An arginine near the C-terminal end of the target is held in two ways by our starting design, through a salt bridge to its side chain and a hydrogen bond to its backbone. The target is LptC, the periplasmic protein of the LPS export ABC transporter, from Eisenbacteria bacterium, and the design is an 82-residue minibinder. All structures and binding changes here are computed predictions, not lab measurements.

Target sequence: MKHNQLTVWIACILSVFAFACGSEETPVGGPIDGPDRARQIVENAVMRETSVKGLLYVLRADKVLSYEEDEPTELRELTLHFYDGDDSVRSILTSRRGHIDPKSDLLVAEDSVVVVTPEGDRLETEKLEWDPKTERVRTDLPFTLYREVDVVTGVGIEADPDLGSYSVFKELRAVVRDAPDLEEIDDDDGR

Starting binder: SIKNLTLEEFAEYIEELAEENEDLDFTFEEDVDGDEYTFDIDSENGKLKFYREDGYPIFSYTDENGEEYNFRISKSEEEEEQ

Structure prediction before any mutation:
């Protein structure tokens, strides 16, 4: 597959549009954002992406603020549902703010970023980048990961959106409970 | 390949590895009741993972040459409260 189509699609999504939701464009006069005051504000935005395998993600934001073409698109109070190819919820990302980088097309979630999974895993950090092309989330900041009874912290992490595969960059600290007994380990052949 | 170790064996192994390997720093703490363990592991040039598989804690370290050290950690059955 040529990656040009995916890149063009991501850029088009930045310039196009809540599809299924009747967005209400209420002018919100940002009082003072200098010369680059928002040219358009979309409230209650919903953006969907699908593939032949099904729904990929749904991004919701209370507000989307668009500026000049080469400036980041800003989002307020965002919620991003990630889906498996069979329309199951893979995980949910939320944050108070975010933006879409016009050059890289990364979504950068900021300010109280939380990712939760159906298994009950929870990742917390202050900034998390999502790259739709690689389908990975990443931060270079401190994070906390709760997995059932375990707590993992570190500085920097890269993961799948469902947190099932991840790597910690530095300062891994794991608080672990209830390691199982050795009885289920068979060290000899023939058993 | 994964190495199966008790908590005590794991702590001893990693401490020895960290003494011989400038890339690793390791500390380990067990609470009073032995129910909770804290691992502090830092690597300057490697990659670290911690997860569970079949209920067992798994720790993984990959050094800068790409060599992997994988550990499955279990509770010692011989530690009946002393």

That arginine is R177; every residue named here with a number above 82 is the target's, and the rest are the binder's. On binder strand 3, Y37, F39 and I41 pair backbones with V176, A174 and L172. On strand 4, L48 and F50 cover hydrophobic side chains, while R52 forms a salt bridge with D150. Each mutant is built on the baseline, the best design so far, and compared with it.

Q: Do F39L and I41V leave the target bound more firmly?

A: No, the predicted hold is about as firm. Both smaller residues keep their backbone hydrogen bonds. Position 39 stops resting against V176, but Y37 picks up that contact, which may compensate. The baseline stays.

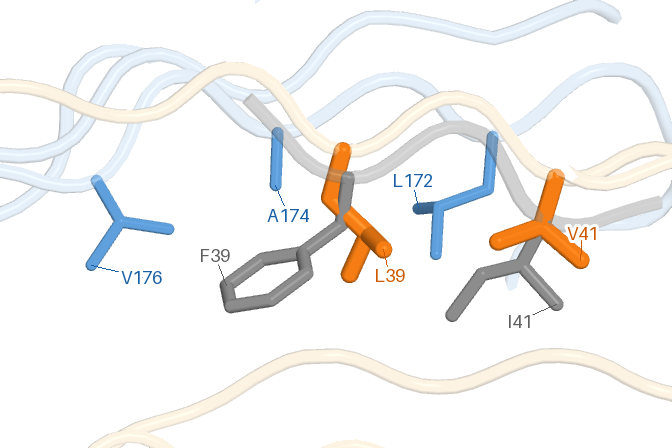
F39L and I41V beside target L172, A174 and V176, with old side chains gray, new ones orange and target residues blue. Only one of the repeated predictions is pictured each time, with dashes for its possible hydrogen bonds; the discussion ignores those that don't recur across predictions.

Q: Does the D42Y, G46L mutant improve binding?

A: No, it is a large predicted regression. D42, on strand 3, lies against E171 and hydrogen-bonds to its backbone. Tyrosine gives up both contacts to lean on K170, possibly a poor trade, while the loop leucine at 46 only grazes the target.

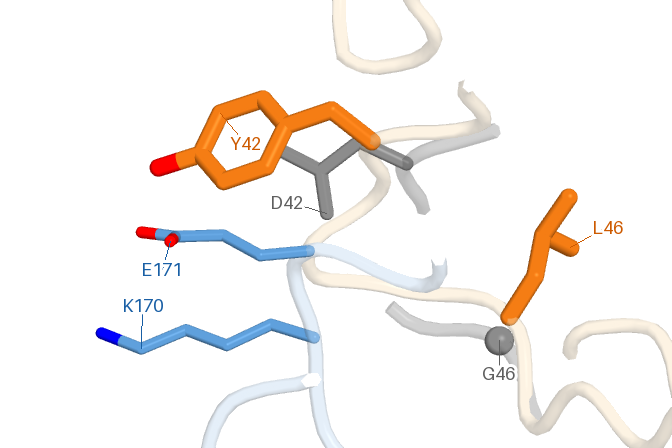
D42Y and G46L with target K170 and E171.

Q: Do E36D, D42F, F50E and E77Q reduce affinity?

A: Yes, predicted affinity falls sharply. The mutant cannot be placed reliably, so its contacts are unknown. F50 normally sits against D150, V152, A174 and V176, and a carboxylate probably suits neither the acid nor the three hydrophobic residues. The other swaps also alter residues that touch the target, so the blame may be shared.

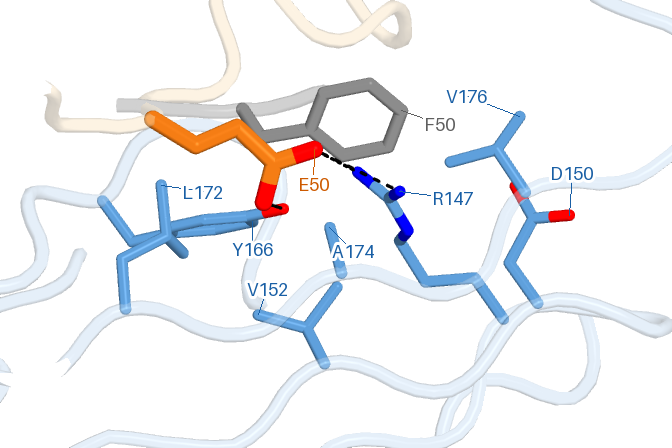
F50E among target residues including D150, V152, A174 and V176.

Q: How would Y37F, G46Y, Y51V and Y56F change engagement with the target?

A: Modelled engagement is essentially unchanged. F37 adds contact with V176 and V51 with Y166, while F56, lacking a hydroxyl, loses the hydrogen bond to the D181 backbone. Y46 merely brushes the surface. Gains and losses may cancel, and the swaps are dropped.

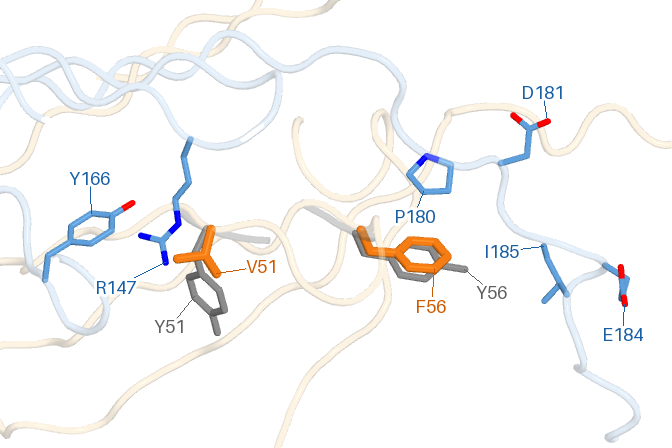
Y56F and Y51V near target Y166, P180 and D181.

Q: Is the target held more firmly with I41Y and Y56Q?

A: No, much less firmly, according to the prediction. Y41 keeps its backbone pairing with L172, but on strand 5, glutamine loses both of Y56's contacts, with P180 and D181. Neighbouring P57 also leaves A179, suggesting a looser grip on this target loop.

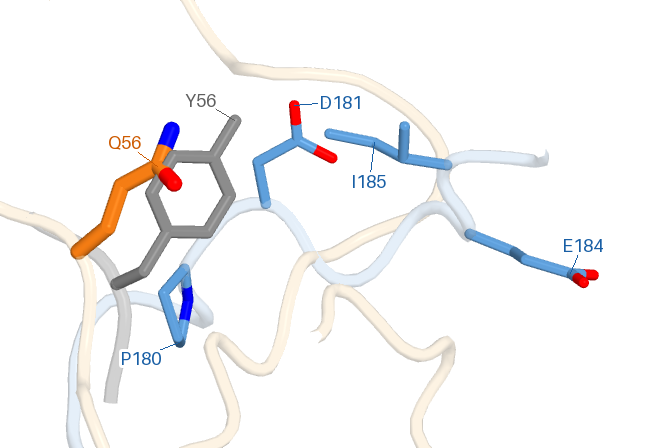
Y56Q with target P180, D181, E184 and I185.

Q: Are D35P and L48I an improvement?

A: No, computed binding gets worse. I48 retains leucine's contacts with V168 and L172, and loop position 35 remains peripheral. P57 loses its contact with V176, but nothing clearly shows which swap is responsible.

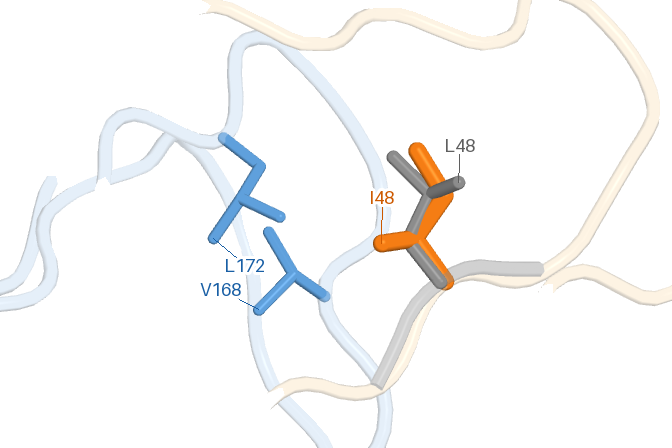
L48I beside target V168 and L172.

Q: Do D35V, Y37H, F39Y and R52E lower affinity?

A: Yes, affinity is predicted to decrease. Reversing the charge at 52 removes the D150 salt bridge and the hydrogen bond to the R177 backbone. The glutamate pairs with R147 instead, the binder shifts, and F50 and P57 come off V176. The other swapped positions keep their contacts, making R52E the likeliest cause.

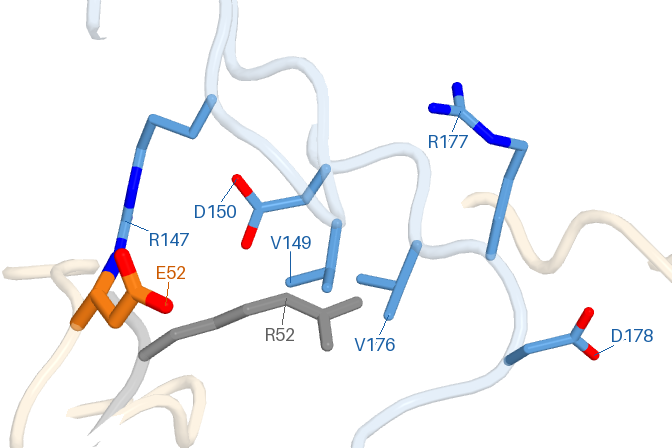
R52E near target R147, D150 and R177.

Q: What do N4L and D42S do to engagement?

A: They weaken it in the model. Position 4, on strand 1, still touches I185. Serine keeps the hydrogen bond to the E171 backbone but no longer rests against that residue, so it may simply be too small.

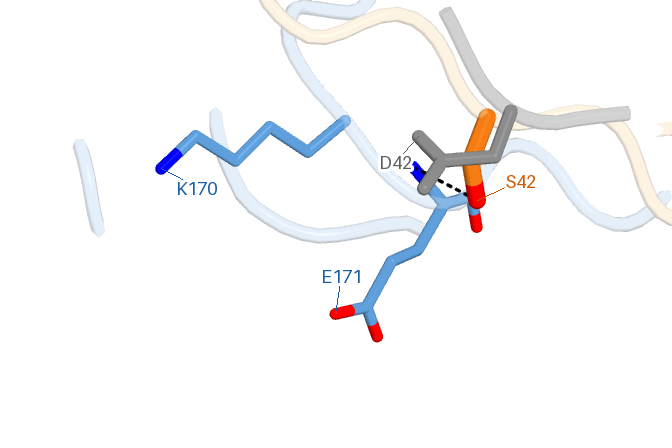
D42S beside target K170 and E171.

Q: Do F39I and D40T give a firmer hold?

A: Yes, the predicted hold is firmer, and this mutant becomes the baseline. The contacts don't explain it: I39 loses touch with V176, and T40 gives up a salt bridge with R173. Both new residues are beta-branched, a shape that favors strands, so they may steady strand 3.

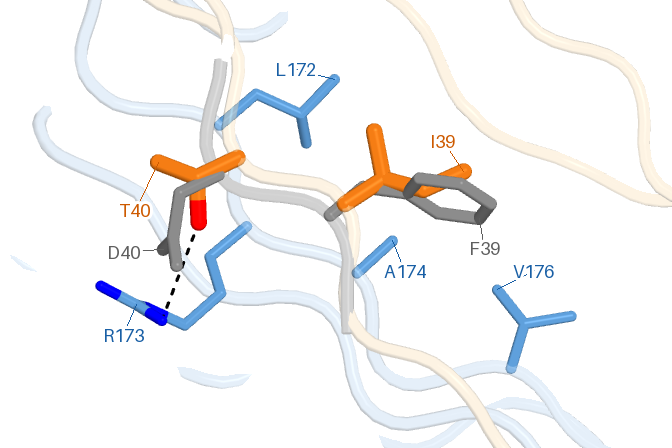
F39I and D40T with target L172, R173, A174 and V176.

Q: Does the T38I, G46W, R52H, E80I mutant bind better?

A: No, the model shows a large regression. Histidine still hydrogen-bonds to D150 but, being shorter and mostly neutral, lacks arginine's salt bridge and its reach to the R177 backbone. Contacts with A179, L182 and I185 also vanish. The other three positions change their contacts little, which points toward R52H without isolating it.

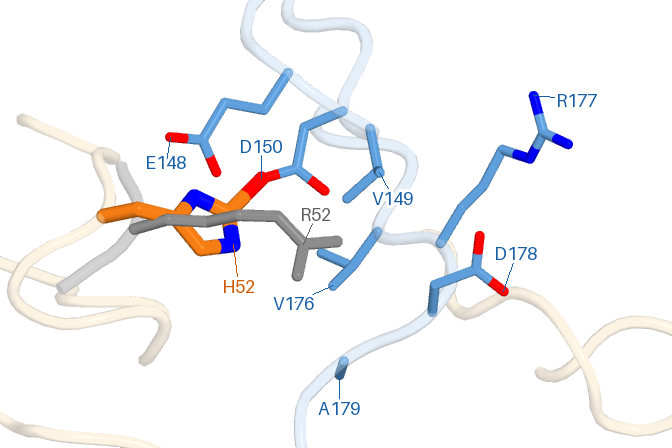
R52H near target E148, D150 and R177.

Q: Do Y37M, T40L, K47W and E80Y cost affinity?

A: Yes, computed affinity drops. M37 keeps tyrosine's contacts with V176, L40 settles against R173, W47 meets S167, and Y80 makes no lasting contact. These contacts offer no explanation, a reminder that touching more of the target need not help.

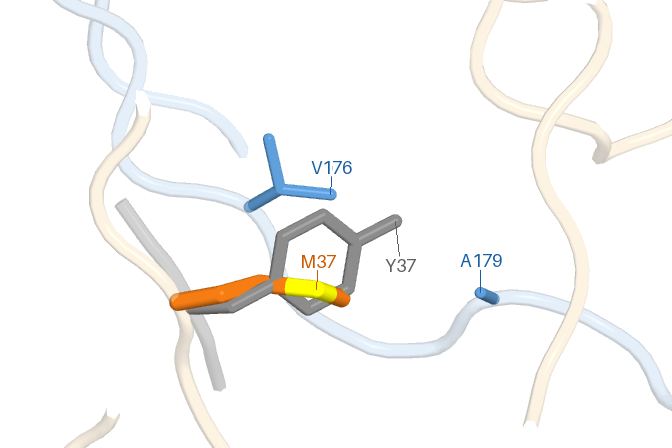
Y37M beside target V176 and A179.

Q: How would Y37L and E80I affect engagement?

A: They greatly weaken predicted engagement. L37 keeps the backbone bond to V176 but no longer nestles against it, while I80, in the binder's acidic tail, just skims D181. Losing the aromatic ring may matter, though E80I has now appeared in two large losses.

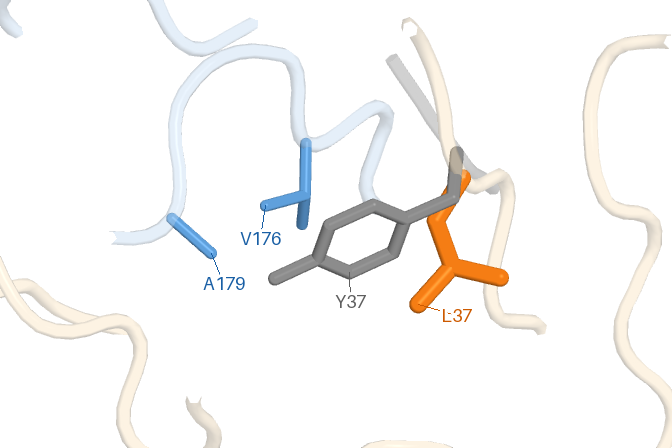
Y37L beside target V176 and A179.

Q: Do Y13D, I39F, I41V and L48F tighten the hold on the target?

A: Yes, it is modelled as firmer, and all four swaps enter the baseline. F48 lies against V168 as well as L172, and both V41 and the restored F39 now touch L172. D13, on helix 1, has no steady target contact. Closer hydrophobic packing around L172 plausibly outweighs contacts lost at A179, P180 and L182.

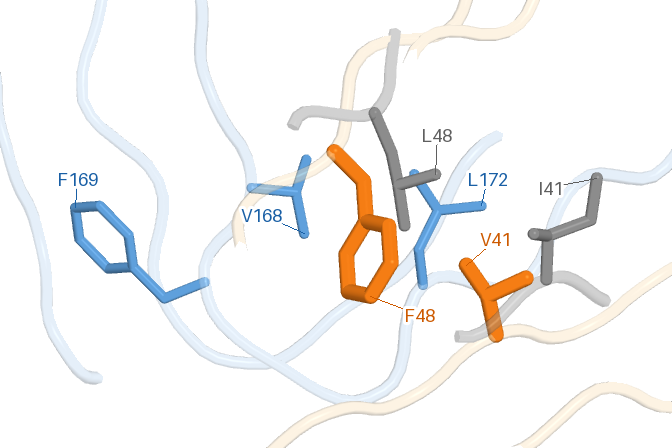
L48F and I41V with target V168, F169 and L172.

Q: Is the D42T, E77D mutant an improvement?

A: Yes, a predicted improvement, and both swaps carry forward. Threonine loses aspartate's hydrogen bond but stays against E171 without putting a like charge beside it, and S43 gains a backbone bond with K170. Position 77 has no stable contact before or after. Charge removal alone seems insufficient, since mutants with tyrosine, phenylalanine or serine at 42 fare worse; threonine's compact, strand-favoring shape may be the difference.

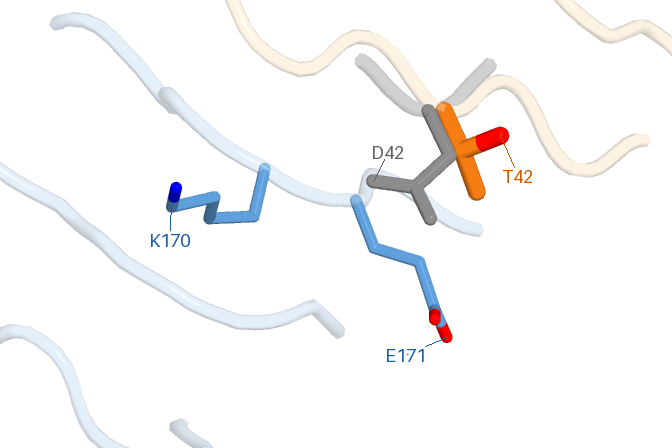
D42T beside target K170 and E171.

Q: Do F48L and E78M reduce affinity?

A: Yes, expected affinity decreases. L48 still touches V168 and L172, and even adds E171, but V41 loses contact with L172. M78 finds no steady partner. The aromatic ring may be what holds the cluster around L172 together.

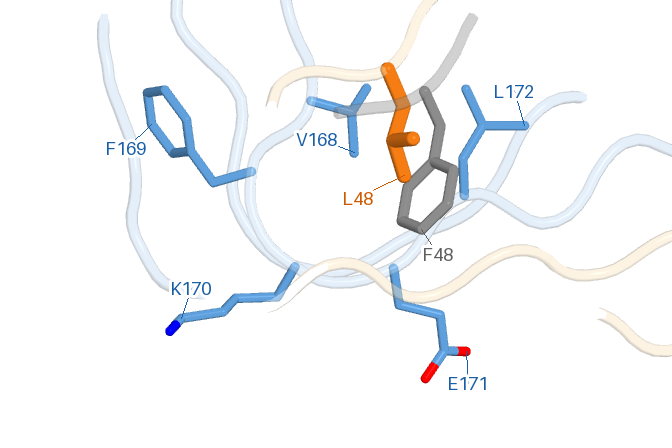
F48L near target V168, E171 and L172.

The best design overall is the baseline reached with D42T and E77D. It differs from the start by Y13D, D40T, I41V, D42T, L48F and E77D, and is predicted to bind far better, with a confidently modelled interface.

Final binder: SIKNLTLEEFAEDIEELAEENEDLDFTFEEDVDGDEYTFTVTSENGKFKFYREDGYPIFSYTDENGEEYNFRISKSDEEEEQ

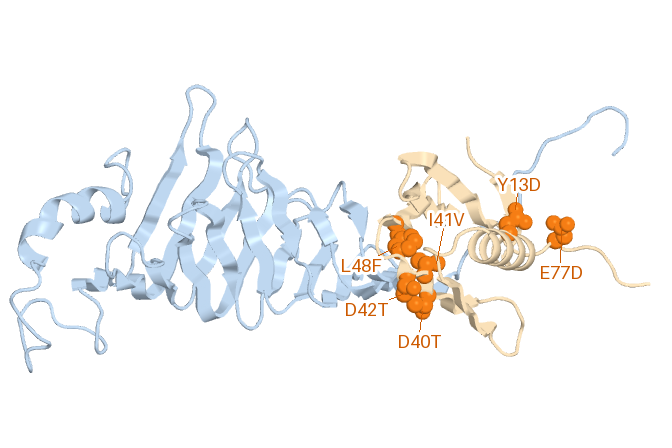
The final complex, with the target pale blue, the binder pale orange and side chains that differ from the start as orange spheres.

So what does this target want? The predictions favor a binder that pairs backbones with it, using positions 37, 39, 41 and 43 along target V176 to K170, and 48 and 50 against V168 and Y166. They favor a hydrophobic cluster of F39, V41, F48 and F50 around L172, an aromatic ring at 37, and threonines in place of aspartates at 40 and 42, near E171. Arginine at 52 links D150 to the R177 backbone, and the best design adds salt bridges from E36 to R177, E44 to K170 and K75 to D181.

Because every mutant combines swaps, single-position lessons remain inferences. With that caution, the predictions argue against a charge at 50, an acid or histidine at 52, glutamine at 56, bulky rings or serine at 42, and non-aromatic replacements for Y37 or F48.